# Designing a nanobody against a bacterial S4 domain protein

This site on a bacterial S4 domain protein poses a mixed chemical problem. Nonpolar side chains lie beside charged ones and a strand's polar backbone, so a binder must cover greasy surface while compensating any polar groups it takes out of water. All structures and binding effects described here are inferred by computation, not measured.

Target: MRLDKFLKLYRIIKRRTLAQQACDDGFVLVNGRPAKSGKELSQNDEVTVNFTQAGNRVRVKILRLRDGNVVSPEDISVTEEKLQ

Starting nanobody: QVQLQESGGGLVQAGGSLRLSCAASGTLSNVIFMGWYRQAPGKEREFVATIFGNGGTNYADSVKGRFTISRDNAKNTVYLQMNSLKPEDTAVYYCAVLQMSRSEGTGNYAYWGQGTQVTVSS

Here is the predicted structure of the unmutated complex.
């Protein structure tokens, strides 16, 4: 699954074009490294989104990766940190 | 801790309608999504519908156009309106919530209800 599709699927970023722009601007990390919107994700990858203007960071651990539009509470773990 | 209680299940004829409710008790904060899942005998639990904290919805292809997920934030309740029911919709329906962790704490904040039986007769 592409990084930009994943971010939209779980509504980490509401729109795919905004997800692509966030990747281009360096706000999205996969396993600690800036990633392109087209990066293919794998199980156990960690996606970090730095919402610097909103003052928070969201970390998403991928526990299981499925095809299609399936959303499951067992498939991801999400942590938020407020930036002060 | 969050506790979820489903209601509204029952026996209905094919083509009929049911409305499921899921009442949440306890502290609901930082909800990523709430959703409905179902499990027929001998099958894996499958995705039905989700509603996100920011209002977006997702549906399984098998239920699109027939089922509608909604929520009432004042009552901490999520609903599943099921129309045009088919025998293949027969299952135990579960409500679930995924919360975002607010600290460097451990684990996933996923909670499940006990389920409510839906039986669709032909």

Numbering is sequential along each chain and follows no antibody scheme. The starting nanobody is the first lead. Its CDR1, CDR2 and framework meet target Tyr10, Arg11 and the loop from Val70 to Glu74, while CDR3 runs along the target strand from Ile76 to Glu80.

## F52G, N54E and S101Y

Q: Is this variant predicted to bind more tightly than the starting design?

A: No, far less tightly. Binder Phe52 rests against target Tyr10, Arg11 and Val71, whereas glycine only grazes Arg11. Binder Tyr101 keeps serine's backbone hydrogen bond with target Glu80 but loses the one with Val78. Binder Glu54 gains a salt bridge to target Lys14, apparently too little to offset these losses.

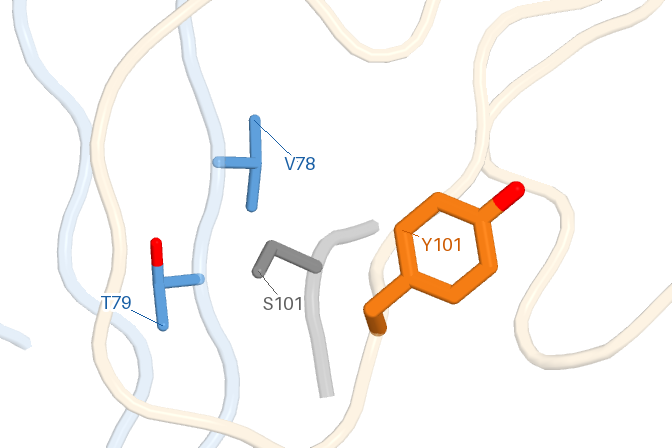
S101Y beside target Val78 and Thr79, with the old side chain gray, the new one orange and target residues blue. Dashes in these pictures mark polar contacts in a single prediction; the text counts only contacts that most of the models share.

## N30S and F52V

Q: How do these substitutions affect the computed favorability of binding?

A: It drops sharply, and no reliable bound arrangement emerges. Binder Asn30 has no stable target contact, so the likelier cause is position 52, where valine may not reproduce the ring's fit against target Tyr10, Arg11 and Val71.

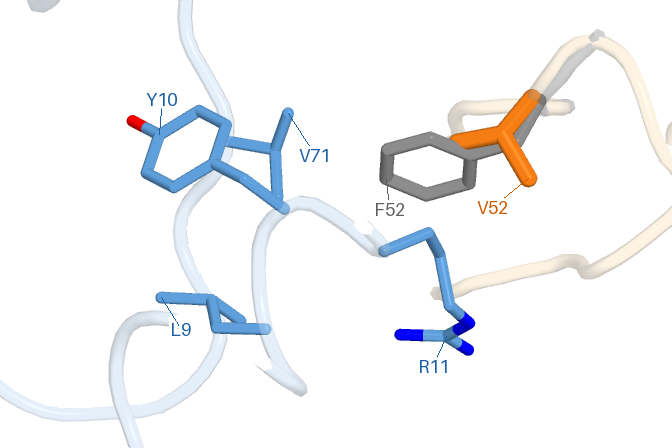
F52V overlaid on the earlier design's pose, with target Leu9, Tyr10, Arg11 and Val71.

## N54Y, M100N and N108L

Q: Is predicted binding diminished in this variant?

A: Yes, greatly. Binder Met100 lies along target Val78, Thr79 and Glu80, but the shorter, polar asparagine makes no lasting contact. Binder Asn108 hydrogen-bonds to the backbone of target Pro73 and Ile76, which a leucine side chain cannot do; it meets target Ile12 and Val78 instead. Binder Tyr54 only brushes target Arg11. The nanobody shifts, plausibly because its hold on the strand has changed.

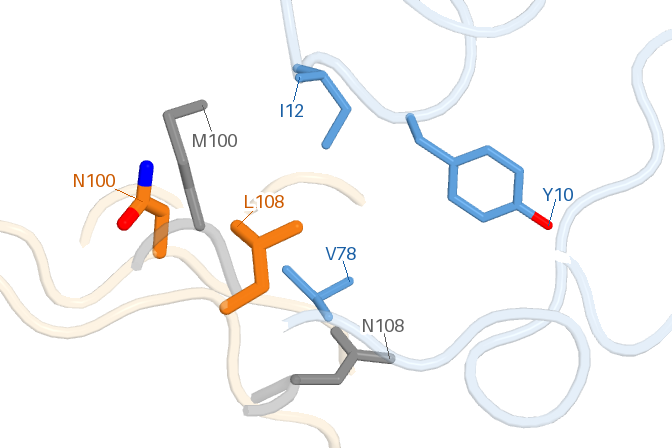
N108L and M100N near target Tyr10, Ile12 and Val78, with the old binder overlaid on the new pose.

## M100I and S101V

Q: True or false: this variant is modeled to bind less tightly than the current lead.

A: False; it is predicted to bind more tightly and becomes the current lead. Binder Ile100 covers target Val78, Thr79 and Glu80 as methionine does, and binder Val101 keeps the backbone pairing with Val78 and Glu80. Binder Ser103 now also pairs with target Glu80, while other contacts come and go. Both new residues are beta-branched and favor extended backbones, which may steady CDR3 against the strand, though neither can be credited alone.

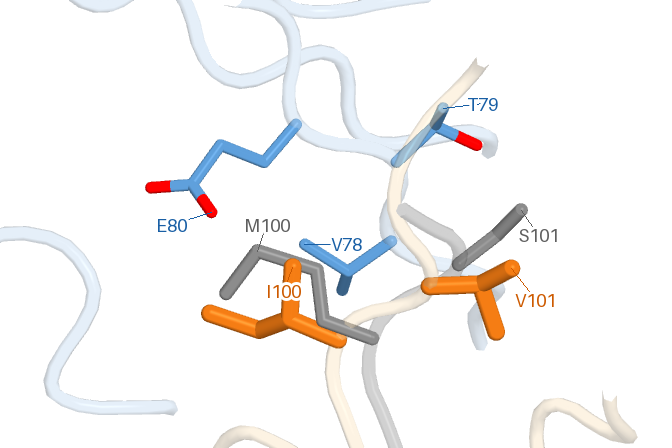
M100I and S101V beside target Val78, Thr79 and Glu80.

## L98Y and R102I

Q: Verdict on this pair?

A: Strongly detrimental in the prediction, with no dependable placement. In the current lead, binder Leu98 nestles against target Pro73 and Ile76, while binder Arg102 only skims target Thr79 and Glu80. Tyrosine may fit poorly in leucine's space, but R102I could contribute.

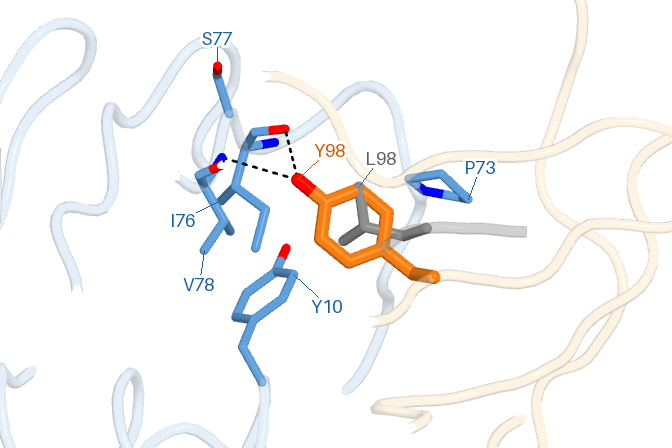
L98Y with target Tyr10, Pro73, Ile76, Ser77 and Val78.

## N30R, F52Y and L98P

Q: Relative to the current lead, would these substitutions be expected to raise or lower binding?

A: Lower it, most likely by a lot. The bound geometry is uncertain. Tyrosine adds a hydroxyl where binder Phe52 meets target Tyr10, Arg11 and Val71. Proline constrains the CDR3 backbone and removes the leucine facing target Pro73 and Ile76. Either could spoil the fit, and N30R adds a charge of unknown effect.

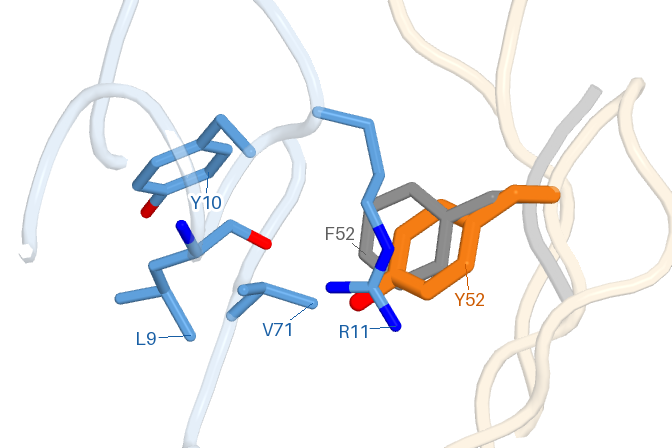
F52Y overlaid on the earlier design's pose, with target Leu9, Tyr10, Arg11 and Val71.

## T50Y and Y109L

Q: Is this variant expected to bind more tightly than the current lead?

A: No, much less tightly, and its position on the target is unresolved. Binder Thr50 touches target Val71, where a large ring might crowd the loop. Binder Tyr109 lies across target Ser77 and Val78 and hydrogen-bonds to Thr79; leucine offers neither its flat face nor its hydroxyl.

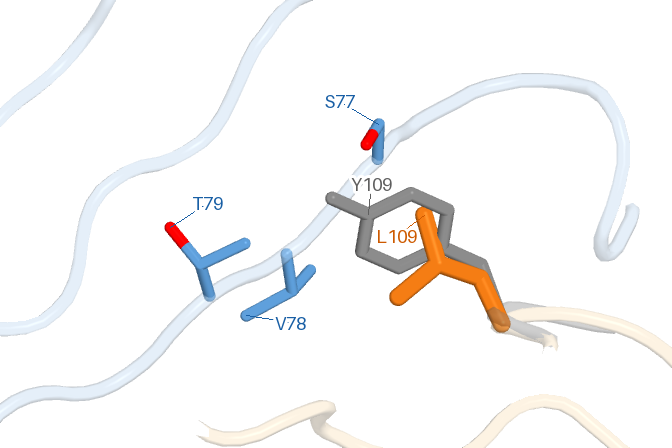
Y109L beside target Ser77, Val78 and Thr79.

## N30L, A96M and Y109D

Q: What happens to the modeled thermodynamic favorability of binding?

A: It falls steeply, leaving no trustworthy complex to inspect. Binder Ala96 sits against target Pro73, perhaps without room for methionine. Aspartate at binder position 109 would put a charge where a ring covers nonpolar target Val78. Both are likelier causes than position 30, which lacks a stable contact in the current lead.

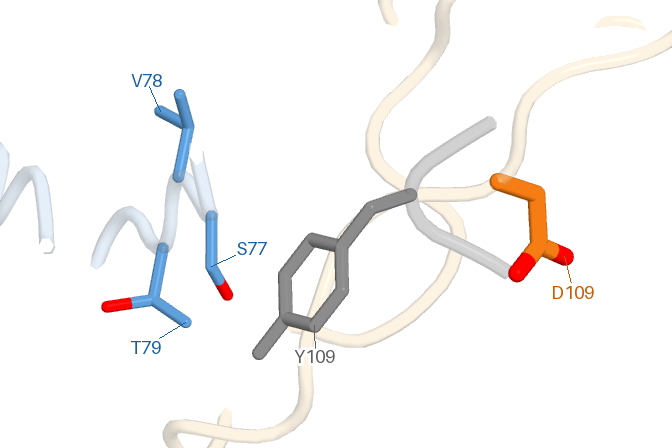
Y109D beside target Ser77, Val78 and Thr79.

## V101T and Y109A

Q: Is computed binding diminished in this variant?

A: Yes, it is diminished. Binder Thr101 preserves the strand pairing and adds a hydrogen bond to the backbone of target Val78, and binder Asn30 gains one to target Glu80. Binder Ala109, however, loses tyrosine's contacts with target Ser77, Val78 and Thr79. The added bonds seem insufficient compensation, perhaps because they merely replace bonds to water.

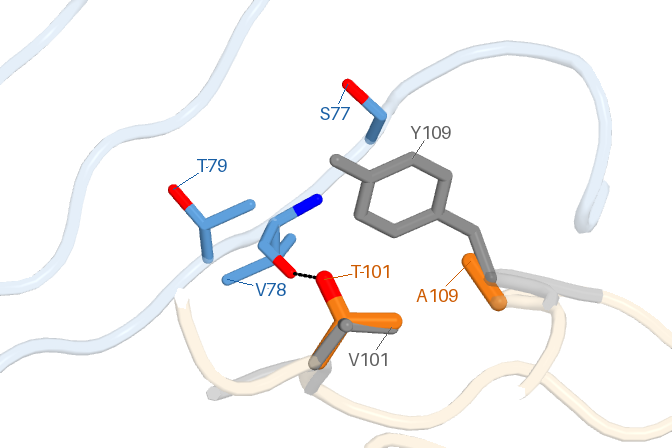
V101T and Y109A with target Ser77, Val78 and Thr79.

## N30T, F33R and A110L

Q: True or false: this variant is predicted to bind less tightly than the current lead.

A: True, by a wide margin, and it cannot be placed reliably. Binder Phe33 spans target Tyr10, Val71, Ser72 and Pro73, a largely nonpolar patch where burying arginine is probably costly. Replacing binder Ala110 with leucine may also crowd target Pro73. The part N30T plays is unknown.

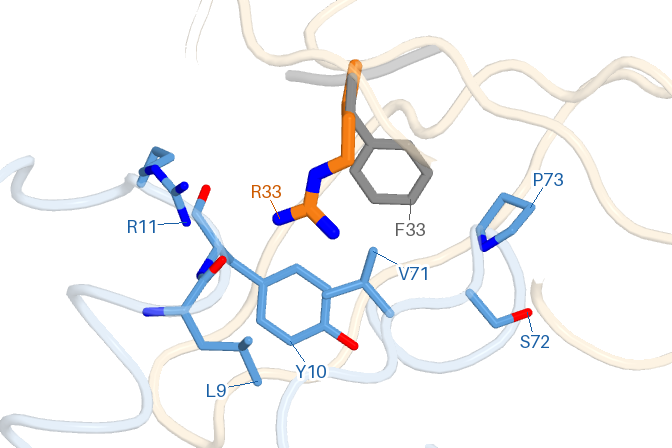
F33R overlaid on the earlier design's pose, with target Leu9, Tyr10, Arg11, Val71, Ser72 and Pro73.

## L98I and Y109H

Q: Verdict on these substitutions?

A: Highly detrimental to predicted binding. Binder Ile98 still meets target Pro73 and Ile76. Binder His109 still covers target Ser77 and Val78, though it hydrogen-bonds to the Val78 backbone instead of Thr79. These modest contact changes do not explain so large a loss.

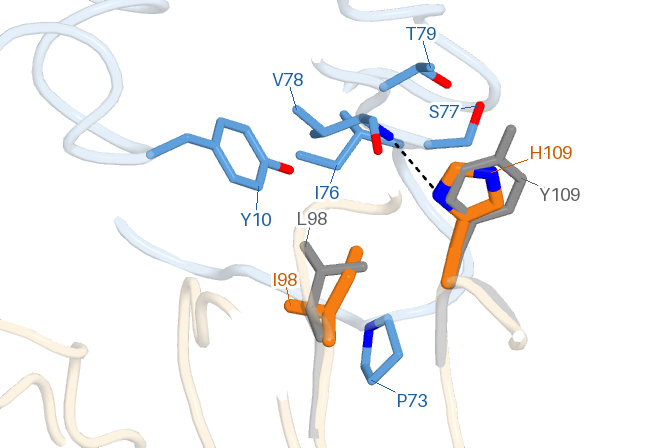
Y109H and L98I with target Tyr10, Pro73, Ile76, Ser77, Val78 and Thr79.

## G56R, I100V and S103N

Q: Would these changes be expected to raise or lower binding relative to the current lead?

A: Most likely lower it, and substantially. Binder Val100 and Asn103 keep their predecessors' contacts with the target strand. Binder Gly56 only grazes target Arg11, but arginine there brings two positive charges together. Repulsion is a plausible cause, though this variant does not isolate it.

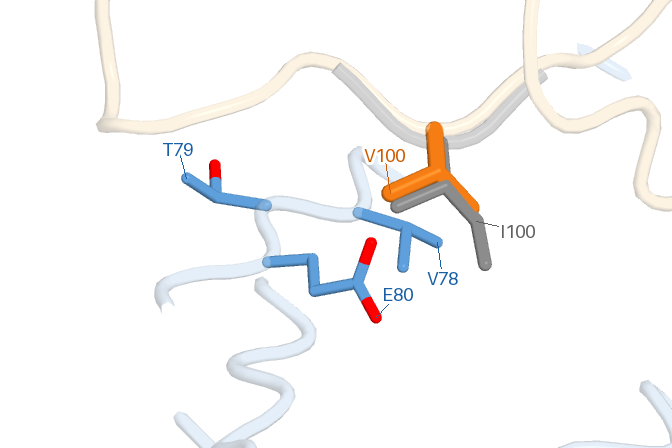
I100V beside target Val78, Thr79 and Glu80.

## F52I, G56D and A96Y

Q: Is this variant computed to bind more tightly than the current lead?

A: No, far less tightly, with no convincing bound arrangement. Binder Asp56 could in principle attract target Arg11. However, F52I removes the ring beside that arginine, and A96Y adds bulk next to target Pro73. Poor fit may mask any benefit from the charge.

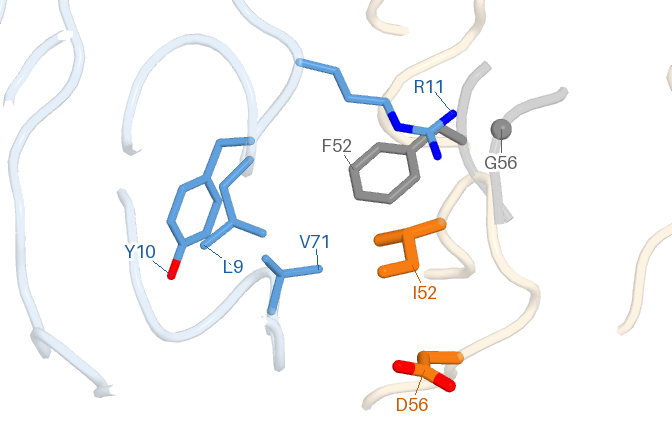
F52I and G56D with target Leu9, Tyr10, Arg11 and Val71.

## F33A, T50W and R102K

Q: How is the predicted favorability of binding affected?

A: It goes far down, and the complex is poorly defined. Binder Phe33 and Thr50 both touch target Val71, so shrinking one and enlarging the other may leave a gap beside a clash. R102K keeps the charge at a marginal contact and seems less likely to matter.

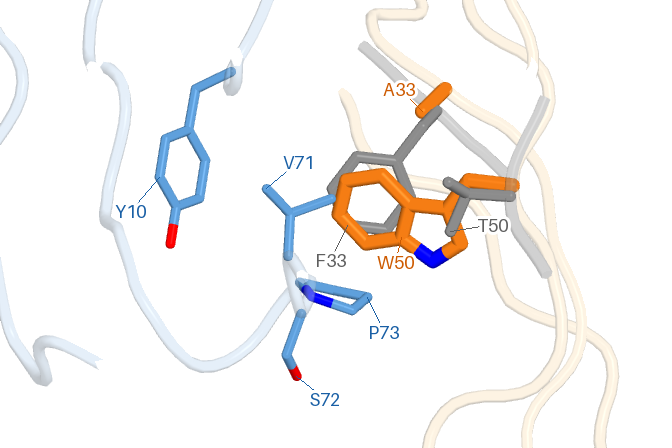
F33A and T50W with target Tyr10, Val71, Ser72 and Pro73.

## G53S, N54D and S103A

Q: Is modeled binding diminished in this variant?

A: No, it is enhanced, and these substitutions join M100I and S101V in the current lead. Binder Asn54 only brushes target Arg11 and Lys14, whereas the similarly sized aspartate settles against Arg11 in a salt bridge. Binder Ala103 keeps the backbone bond with target Glu80 and adds contact with Glu81. Binder Ser53 just reaches target Arg11. Charge pairing is an appealing explanation, but the gain belongs to the three together.

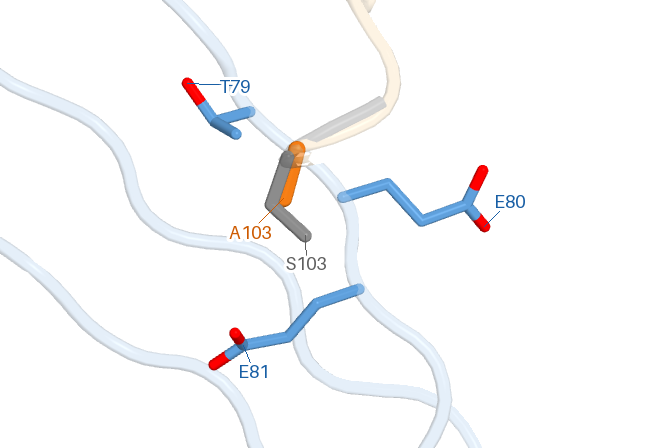
S103A beside target Thr79, Glu80 and Glu81.

## D54Q, V101H and Y109Q

Q: True or false: this variant is expected to bind less tightly than the current lead.

A: True, its predicted binding is weaker. Neutral binder Gln54 gives up the salt bridge to target Arg11 and only skims Lys14. Binder His101 retains the backbone pairing. Binder Gln109 hydrogen-bonds to target Ser77 and the Val78 backbone instead of Thr79. The missing charge and missing ring may both contribute.

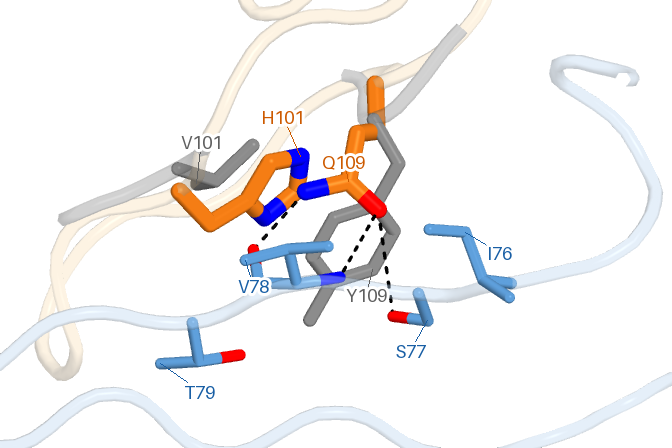
Y109Q and V101H with target Ile76, Ser77, Val78 and Thr79.

## F33Y and D54S

Q: Verdict on this combination?

A: Severely detrimental, as computed. Binder Tyr33 keeps contact with target Tyr10, Val71 and Pro73 and adds a hydrogen bond to the Ser72 backbone. Binder Ser54 touches target Lys14, with the Arg11 salt bridge gone, and binder Tyr109 loses its hydrogen bond to target Thr79. The lost interactions probably matter, and accommodating the new ring hydroxyl may carry its own cost.

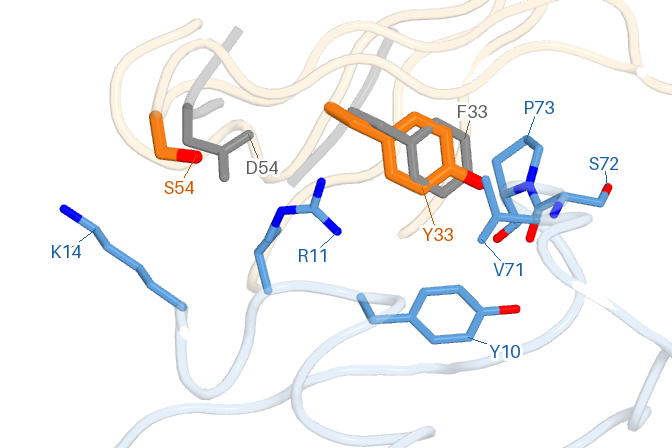
F33Y and D54S with target Tyr10, Arg11, Lys14, Val71, Ser72 and Pro73.

## G53S, N54D, M100I, S101V and S103A together

The best design carries these five substitutions. Its interface is modeled with confidence, and it is predicted to bind far better than the starting nanobody.

Final design: QVQLQESGGGLVQAGGSLRLSCAASGTLSNVIFMGWYRQAPGKEREFVATIFSDGGTNYADSVKGRFTISRDNAKNTVYLQMNSLKPEDTAVYYCAVLQIVRAEGTGNYAYWGQGTQVTVSS

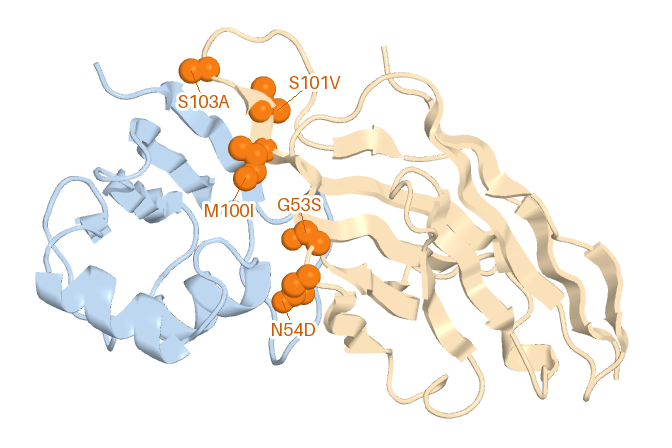
The whole final complex, with the target pale blue, the binder pale orange and side chains that differ from the start as orange spheres.

## What this target wants from a binder

Around target Tyr10, Val71 and Pro73, the predictions favor close nonpolar packing: phenylalanine at binder positions 33 and 52, leucine at 98, and small residues at 50, 96 and 110. Binder framework residues Tyr37, Phe47 and Trp112 also hold the target loop, though no variant tests them.

Along the target strand, they favor backbone pairing through binder Val101 and Ala103, supported by nonpolar Ile100 and the ring and hydroxyl of Tyr109. Beside target Arg11, they favor a short acidic side chain, binder Asp54.

The predictions argue against replacing those aromatic rings, even with similar residues, enlarging the small positions, or adding positive charge at binder position 33 or 56. Since every variant combines substitutions, these preferences are inferences. Repeatedly, though, a new hydrogen bond or salt bridge fails to rescue predicted binding when established contacts are lost alongside it.